The binder covers a patch of glutathione S-transferase from Actinomycetota where helices, strands and loops meet, and where glutamate, arginine and lysine side chains lie among aromatic rings. It is a nanobody of 116 residues, with three binding loops, CDR1 to CDR3, on a supporting framework. Every structure and outcome here is computed, and none rests on a binding measurement.

Target sequence: MTTSTPILHITERSLWEAARARGTYEMSTRGRTLQEEGFIHCSTRAQLPRTAAFYEGVDDLVVLVVDPSRLDAPVKYEAAKPGGEEFPHVYGPIPVDAVVDVETWD

Starting nanobody: QVQLVESGGGLVRTGGSLRLSCAASGSLDGAINMKWYRQAPGLQREWIATILRDGTTNYASSVEGRFTGSRENEETVYLYLNNLEPEDTAVYYCEVRLWLTGVAYWGQGTQVTVSS

Folding the sequences together gives this model.
């Protein structure tokens, strides 16, 4: 089995800590829930700085390093427009044990 | 840019039903999920349903079992409101949000009034 490339999700530390207590992470970008948005927006490592720009002014951010092979939900690579850059979207909860590392975003 | 037009609102009695529709036009780049919100007078806007591209619909607990979402195509969705109660009285809005930029587009809303 080859190790899959991780996908990254930037979020507030408080949201991650709450997810750790529950066993699943169910938030999307900037306080929207998975249910409300329909998916959890993620990035590749190269894409992360662009995504992080939308969190300007938000303190105490963390980056969840997710192993896609540990997800039950589909991961779909989707572009904002035809032919555009594709971002990984997780269409379901992220189990806490799928998060293999947590990095501080400064 | 995206324009959204809601329709189908009206006055109905308690226990009645309505079908709301939302039609989008313009560039939908990145706006693949269409969402329904409502706002009663003096209250904050409440998320009620999200209709995914494939028609799968997520619901707020306040409406689950009574409201049903469906998608006709990439530009048009419906919300079937059943077993309406006076507490469902609100302006119902459709929203798409461009997930790459975070920009949200809203329709003008359609009024639903439920009388006893």
């Amino acid at each position: 089995m080859t190790t899959s490339t991780p996908i990254l999700h930037i979020t507030e530390r408080s949201l991650w800590e709450a997810a750790r207590a529950r066993g699943t992470y169910e938030m999307s970008t900037r306080g929207r829930t998975l249910q409300e948005e329909g998916f959890i927006h993620c990035s590749t490592r190269a894409q992360l700085p662009r995504t992080a720009a939308f969190y300007e002014g938000v303190d105490d951010l963390v980056v969840l390093v997710v192993d896609p092979s540990r997800l039950d939900a589909p991961v779909k690579y989707e572009a904002a427009k035809p032919g555009g850059e594709e971002f990984p979207h997780v269409y379901g909860p992220i189990p806490v044990d799928a998060v293999v590392d947590v990095e501080t975003w400064d | 840019q995206v324009q959204l037009v809601e329709s189908g609102g009206g006055l109905v009695r308690t226990g009645g039903s309505l079908r709301l529709s939302c039609a989008a036009s313009g560039s939908l780049d990145g706006a693949i999920n269409m969402k329904w919100y409502r706002q009663a007078p003096g209250l904050q806007r409440e998320w009620i349903a999200t209709i995914l591209r494939d028609g799968t619909t997520n619901y707020a607990s306040s409406v689950e079992g009574r409201f049903t979402g469906s998608r006709e195509n990439e530009e048009t969705v419906y919300l079937y409101l059943n077993n309406l109660e006076p507490e469902d009285t609100a302006v119902y809005y459709c929203e798409v949000r461009l997930w790459l930029t975070g920009v949200a587009y809203w329709g003008q809303g359609t009024q639903v009034t439920v009388s006893s």

Numbering runs sequentially along each chain and follows no antibody scheme. All substitutions are in the binder, and each candidate is made from and compared with the best design so far.

The first candidate is L52F, in CDR2, where the leucine rests against target G38. It comes out behind in the prediction and is dropped. The phenylalanine lies on the same glycine and finds no new partner. Binder L100 gains target F54, but binder N58 and W99 lose packing against target Q35 and E78, respectively. The larger side chain may disturb the fit around it.

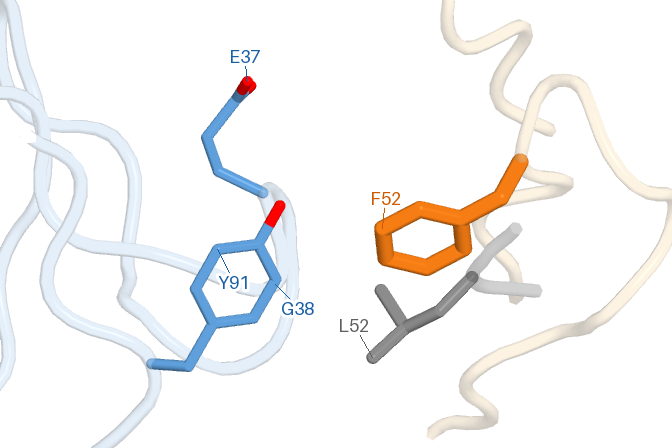
L52F beside target E37, G38 and Y91, with the old side chain in gray, the new one in orange and target residues in blue. In every panel, a dashed line is a polar contact in that particular model; only those that persist from model to model count as bonds in the text.

E95I replaces a CDR3 glutamate that forms a salt bridge with target R32. The result is a large predicted loss, and the binder can no longer be placed reliably. Binder K35 and R97 both put positive charge near that arginine, so the glutamate probably offsets a repulsion that isoleucine cannot.

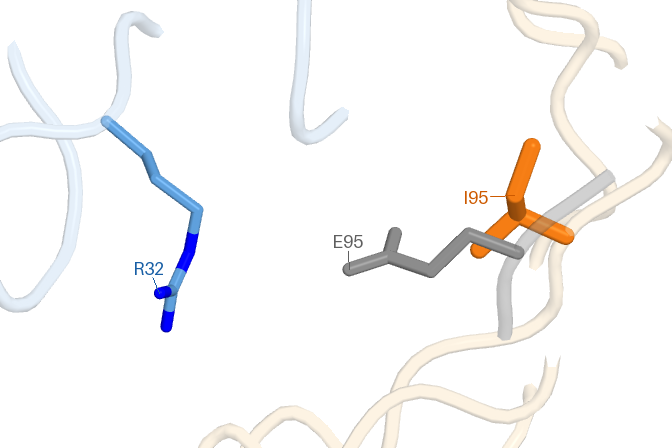
E95I, shown with target R32.

G30I adds a side chain in CDR1, where the glycine makes a backbone-to-backbone hydrogen bond with target A80. It is predicted to be neutral and is not kept. The isoleucine lies against target K81 and P82 while the hydrogen bond disappears, apparently an even trade.

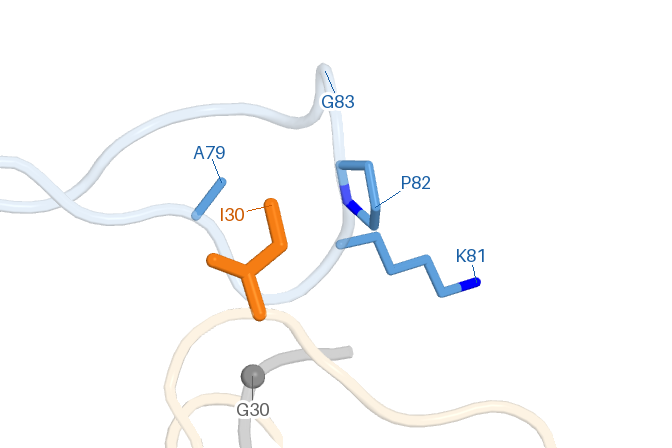
G30I near target A79, K81, P82 and G83, with the old binder laid onto the new pose.

E95Y puts an aromatic ring in place of the glutamate paired with target R32. The modelled interface deteriorates sharply, with no dependable binding position. Tyrosine can form hydrogen bonds, but like isoleucine it is uncharged, which again suggests a need for the carboxylate.

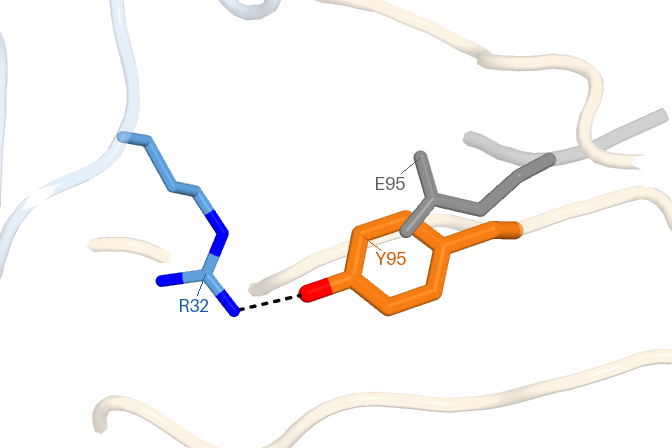
E95Y next to target R32.

T101Y enlarges a CDR3 threonine that only grazes target F54. The prediction is essentially unchanged, and threonine stays. The tyrosine reaches target T29 and F54, and the binder shifts, gaining a hydrogen bond from its L100 backbone to target R32. However, binder G30 and N33 lose their bonds to the target backbone, which may cancel the benefit.

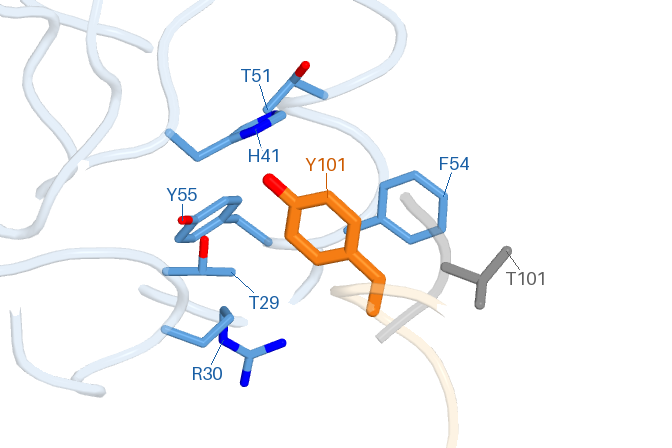
T101Y among target T29, R30, H41, T51, F54 and Y55.

D29E+L98V lengthens a CDR1 aspartate lying against target A80 and K81 and shortens a CDR3 leucine with no consistent target partner. The pair comes out level in the prediction and is set aside. The glutamate only brushes the same two residues, the valine finds no lasting contact, and binder L100 picks up target F54. Either both substitutions matter little here or their effects cancel.

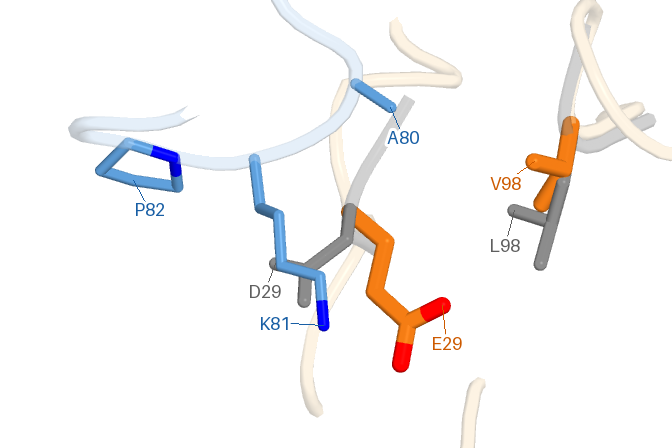
D29E+L98V with target A80, K81 and P82.

L52Y+E95W replaces both the leucine on target G38 and the glutamate that pairs with target R32. This candidate falls far behind in the prediction, so the starting nanobody remains the best design so far. No trustworthy pose emerges. That resembles the other replacements of binder E95, although the tyrosine may share the blame.

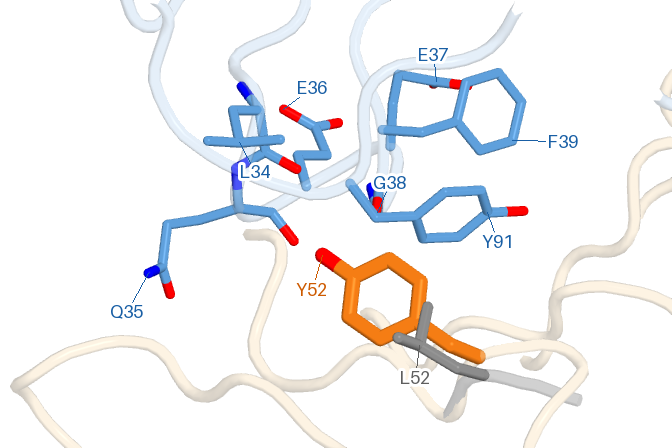
L52Y, with the variant laid onto the earlier design's pose, beside target residues L34 to F39 and Y91.

D29E+G102N changes the aspartate on target A80 and K81 together with a CDR3 glycine that has no regular contact. The modelled interface improves, and both substitutions are carried forward. The glutamate keeps the aspartate's partners, while the asparagine hydrogen-bonds to target R32 and lies against target F54. These new contacts are a plausible source of the gain, but neither substitution is tested alone. The salt bridges from binder E95 to target R32 and from binder R97 to target E37 drop out, so the value of E95 may lie in its nearby charge as much as in a fixed pairing.

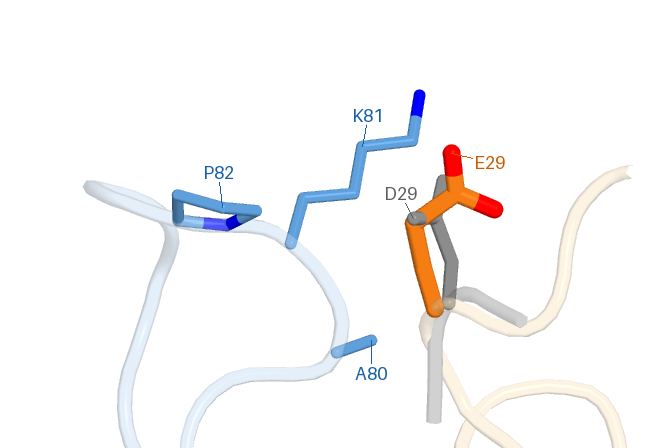
D29E beside target A80, K81 and P82.

N33V removes a CDR1 amide that hydrogen-bonds to the backbone of target E37. It is predicted to be strongly deleterious and is discarded. The binder's placement becomes uncertain, probably because valine's branched, nonpolar side chain cannot supply the bond that helps locate this loop.

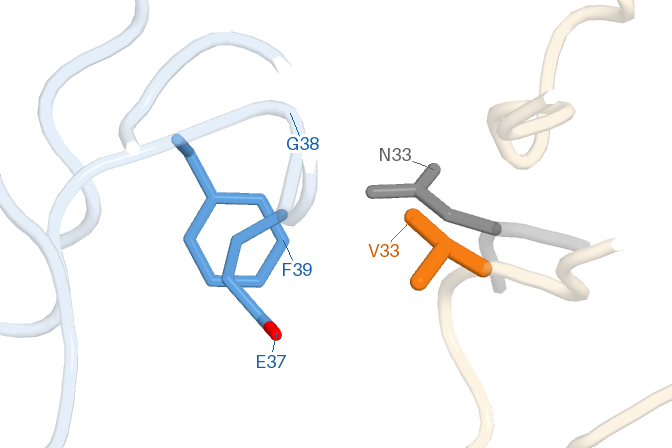
N33V with target E37, G38 and F39.

R97W replaces a CDR3 arginine that lies against target R32, positive charge beside positive charge. This is a predicted gain, and the candidate becomes the best design so far. The tryptophan spreads over target T29, R32, E37 and F54, likely relieving repulsion while offering a broad packing face. The binder also shifts: its I32 forms a backbone-to-backbone hydrogen bond with target A80, and its N33 gains a bond to target E37. Some contacts with target Q35, E36 and G38 are given up.

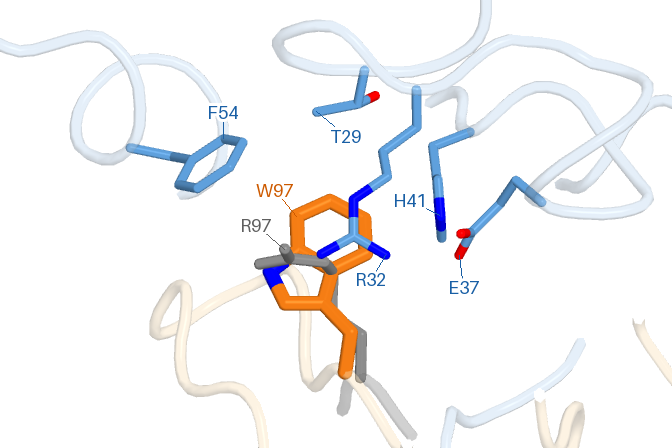
R97W among target T29, R32, E37, H41 and F54.

L98V, this time alone, trims a leucine that now lightly touches target A80 and K81. It is expected to hurt badly, and leucine stays. The valine has no lasting target contact, and binder I32 loses its backbone bond to target A80 and its packing on target E78. The leucine may support this newer CDR1 arrangement, which would explain why the earlier pair containing L98V shows no such cost.

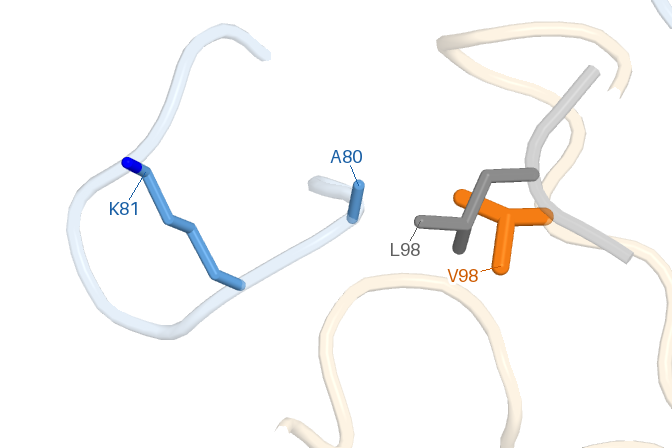
L98V near target A80 and K81.

T101P alters a CDR3 threonine that at this stage has no consistent contact with the target. The candidate comes out ahead in the prediction, and the proline is carried forward. Its ring sits against target F54, and binder W99 gains a hydrogen bond to target Y55. Proline restricts the backbone and may hold the loop in a suitable shape, reaching F54 without the shift and lost bonds that accompany tyrosine in the starting design.

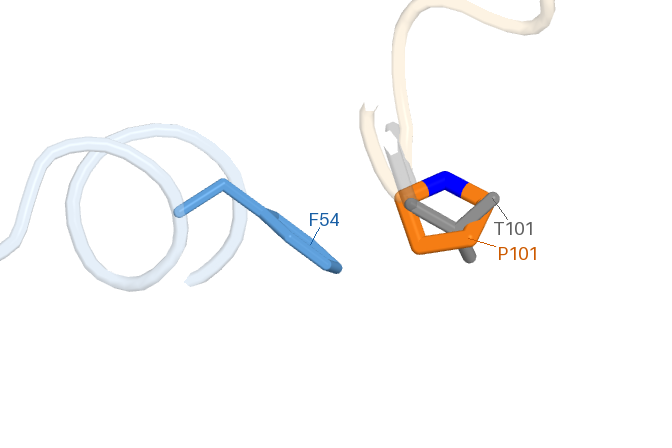
T101P beside target F54.

P101D exchanges that proline, resting on target F54, for aspartate. A predicted loss follows, so proline is retained. The aspartate makes no regular contact, and the bond from binder W99 to target Y55 disappears. Both features gained with proline leave with it, suggesting that a compact, rigid ring suits this aromatic surface better than a charged group.

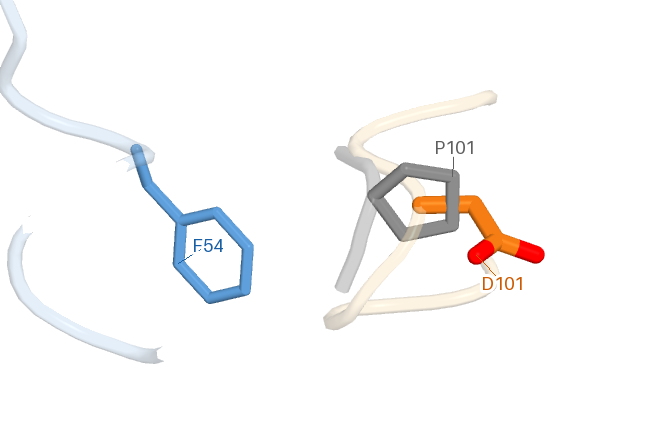
P101D beside target F54.

L100F enlarges a CDR3 leucine nestled against target T51, F54 and F87. The modelled interface deteriorates greatly, and the candidate is dropped. The phenylalanine keeps target F54 and F87 but meets target R50 in place of T51. The binder shifts, and its I32, L52 and W97 lose target F39, Y91 and R30, respectively. The ring seems too bulky for the leucine's niche, with costs across the interface.

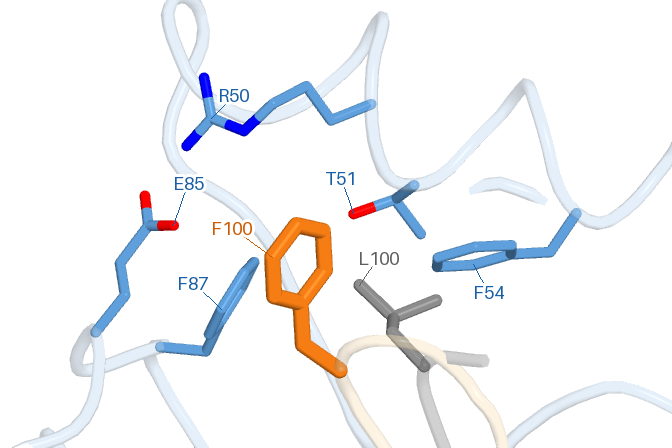
L100F among target R50, T51, F54, E85 and F87.

L52M+L100F changes two leucines, the first now against target F39 and Y91, the second against target T51, F54 and F87. The pair is predicted to be highly deleterious, and neither is kept. Methionine touches target G38 instead of the two rings, and phenylalanine again trades target T51 for R50. Binder W99 loses its bond to target Y55, and binder P101 leaves target F54. L100F alone is already costly, so the methionine's own effect is unclear.

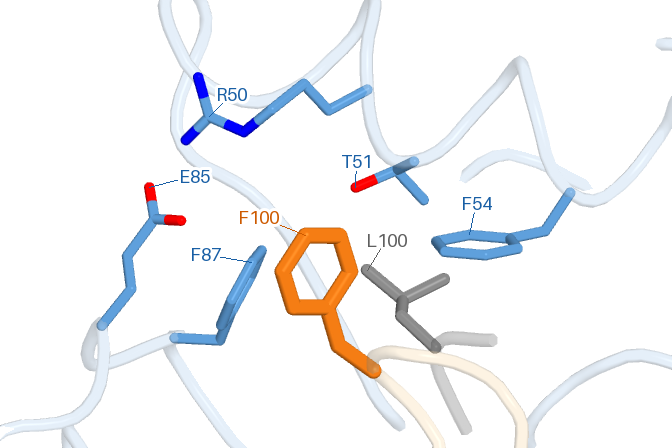
L100F in the paired candidate, with target R50, T51, F54, E85 and F87.

R53G strips the side chain from a CDR2 arginine that only skims the target loop from A79 to P82. It is expected to hurt, and arginine stays. Glycine has no lasting contact, while binder I32 loses packing on target F39 and A80 and binder L52 loses target Y91. The cost is probably indirect, perhaps because arginine helps position the neighbouring residues.

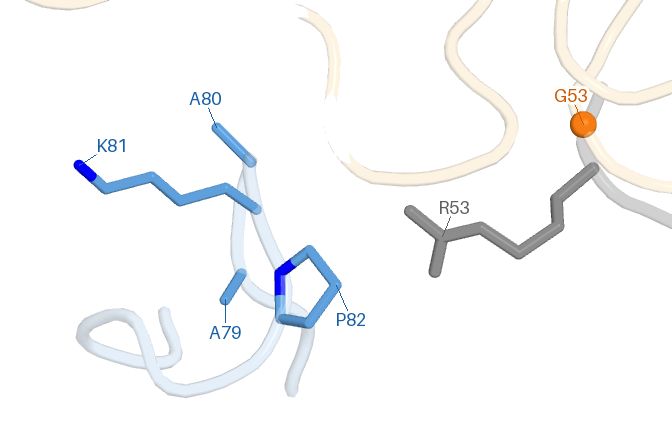
R53G near target A79, A80, K81 and P82.

R53F+A104L replaces the same arginine and a CDR3 alanine at the fringe of target R32. The candidate comes out far behind in the prediction and is set aside. Phenylalanine finds no consistent partner, and leucine still only grazes R32. Although binder W97 and N102 gain target F54, binder P101 loses it, and binder W99 loses target T29 and Y55. The added bulk may rearrange CDR3, but the loss cannot be assigned to either substitution.

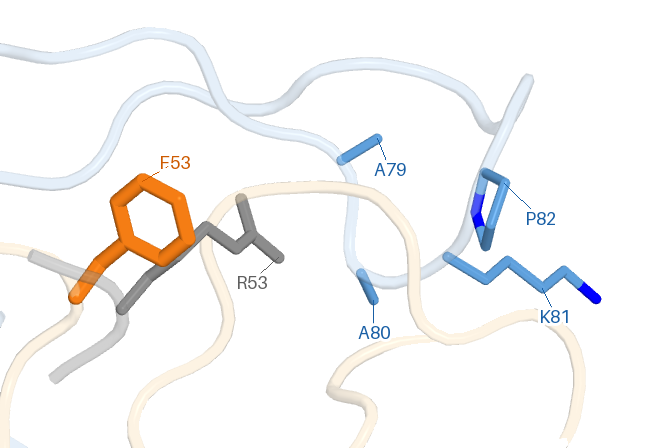
R53F near target A79, A80, K81 and P82.

E29D+W97R restores two starting residues, at a glutamate that now just brushes target P82 and a tryptophan lying across target T29, R30, R32 and E37. The predicted loss is large, and the reversal is not adopted. Aspartate contacts target K81 and P82, but arginine again brings like charge near target R32 and lacks the tryptophan's packing. Binder W99 also loses target T51 and Y55. Given the earlier result for R97W alone, position 97 is the likelier cause.

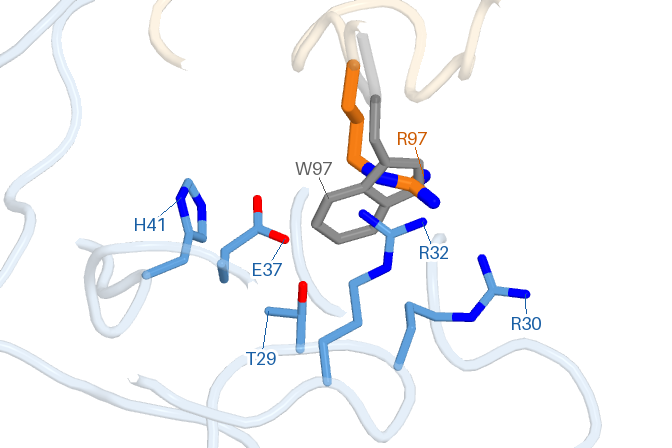
W97R among target T29, R30, R32, E37 and H41.

L100Y puts tyrosine in place of the leucine on target T51, F54 and F87. It is predicted to be deleterious, though less severely than L100F, and leucine stays. This ring also exchanges target T51 for R50, and binder L52 and W97 again lose target Y91 and R30. The shared pattern suggests that aromatic bulk fits poorly here, but the contacts do not explain why tyrosine costs less.

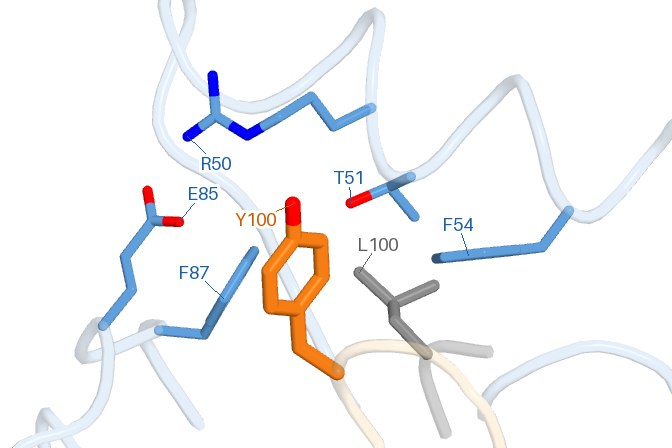
L100Y among target R50, T51, F54, E85 and F87.

The best design overall carries D29E+R97W+T101P+G102N. It comes out far ahead of the starting nanobody in the prediction, and its interface is modelled with confidence.

Final nanobody: QVQLVESGGGLVRTGGSLRLSCAASGSLEGAINMKWYRQAPGLQREWIATILRDGTTNYASSVEGRFTGSRENEETVYLYLNNLEPEDTAVYYCEVWLWLPNVAYWGQGTQVTVSS

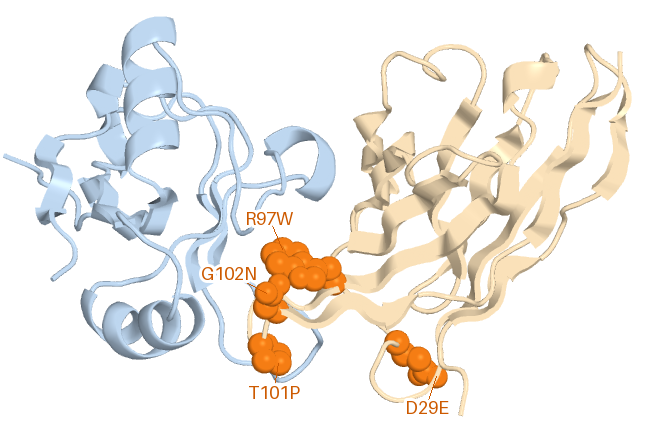
The whole final complex, with the target in pale blue, the binder in pale orange and the side chains that differ from the start as orange spheres.

Against this target, the predictions favor a CDR3 that suits both the charge of target R32 and the aromatic surface nearby. Binder position 95 calls for an acid, and its glutamate forms the salt bridge with R32 again in the final model. Position 97 does better with a broad, uncharged tryptophan than with arginine. Binder W99 lies against target T29, H41, T51 and F87 and bonds to Y55, while leucine at binder position 100 and proline at 101 cover target F54. Binder N102, which ends up against target R30, and binder E29 are supported only as a pair.

Outside CDR3, the favored design relies on hydrogen bonds to the target backbone, from binder N33, T50 and N58 to target E37, E36 and Q35, and from the backbone of binder I32 to target A80. It keeps a leucine at binder position 52 against target F39 and Y91, and retains binder R53 and L98, which seem to matter despite little direct contact. The predictions argue against uncharged, bulky replacements at binder position 95, losing the amide at 33, positive charge at 97, aspartate at 101, and aromatic rings at 52 or 100.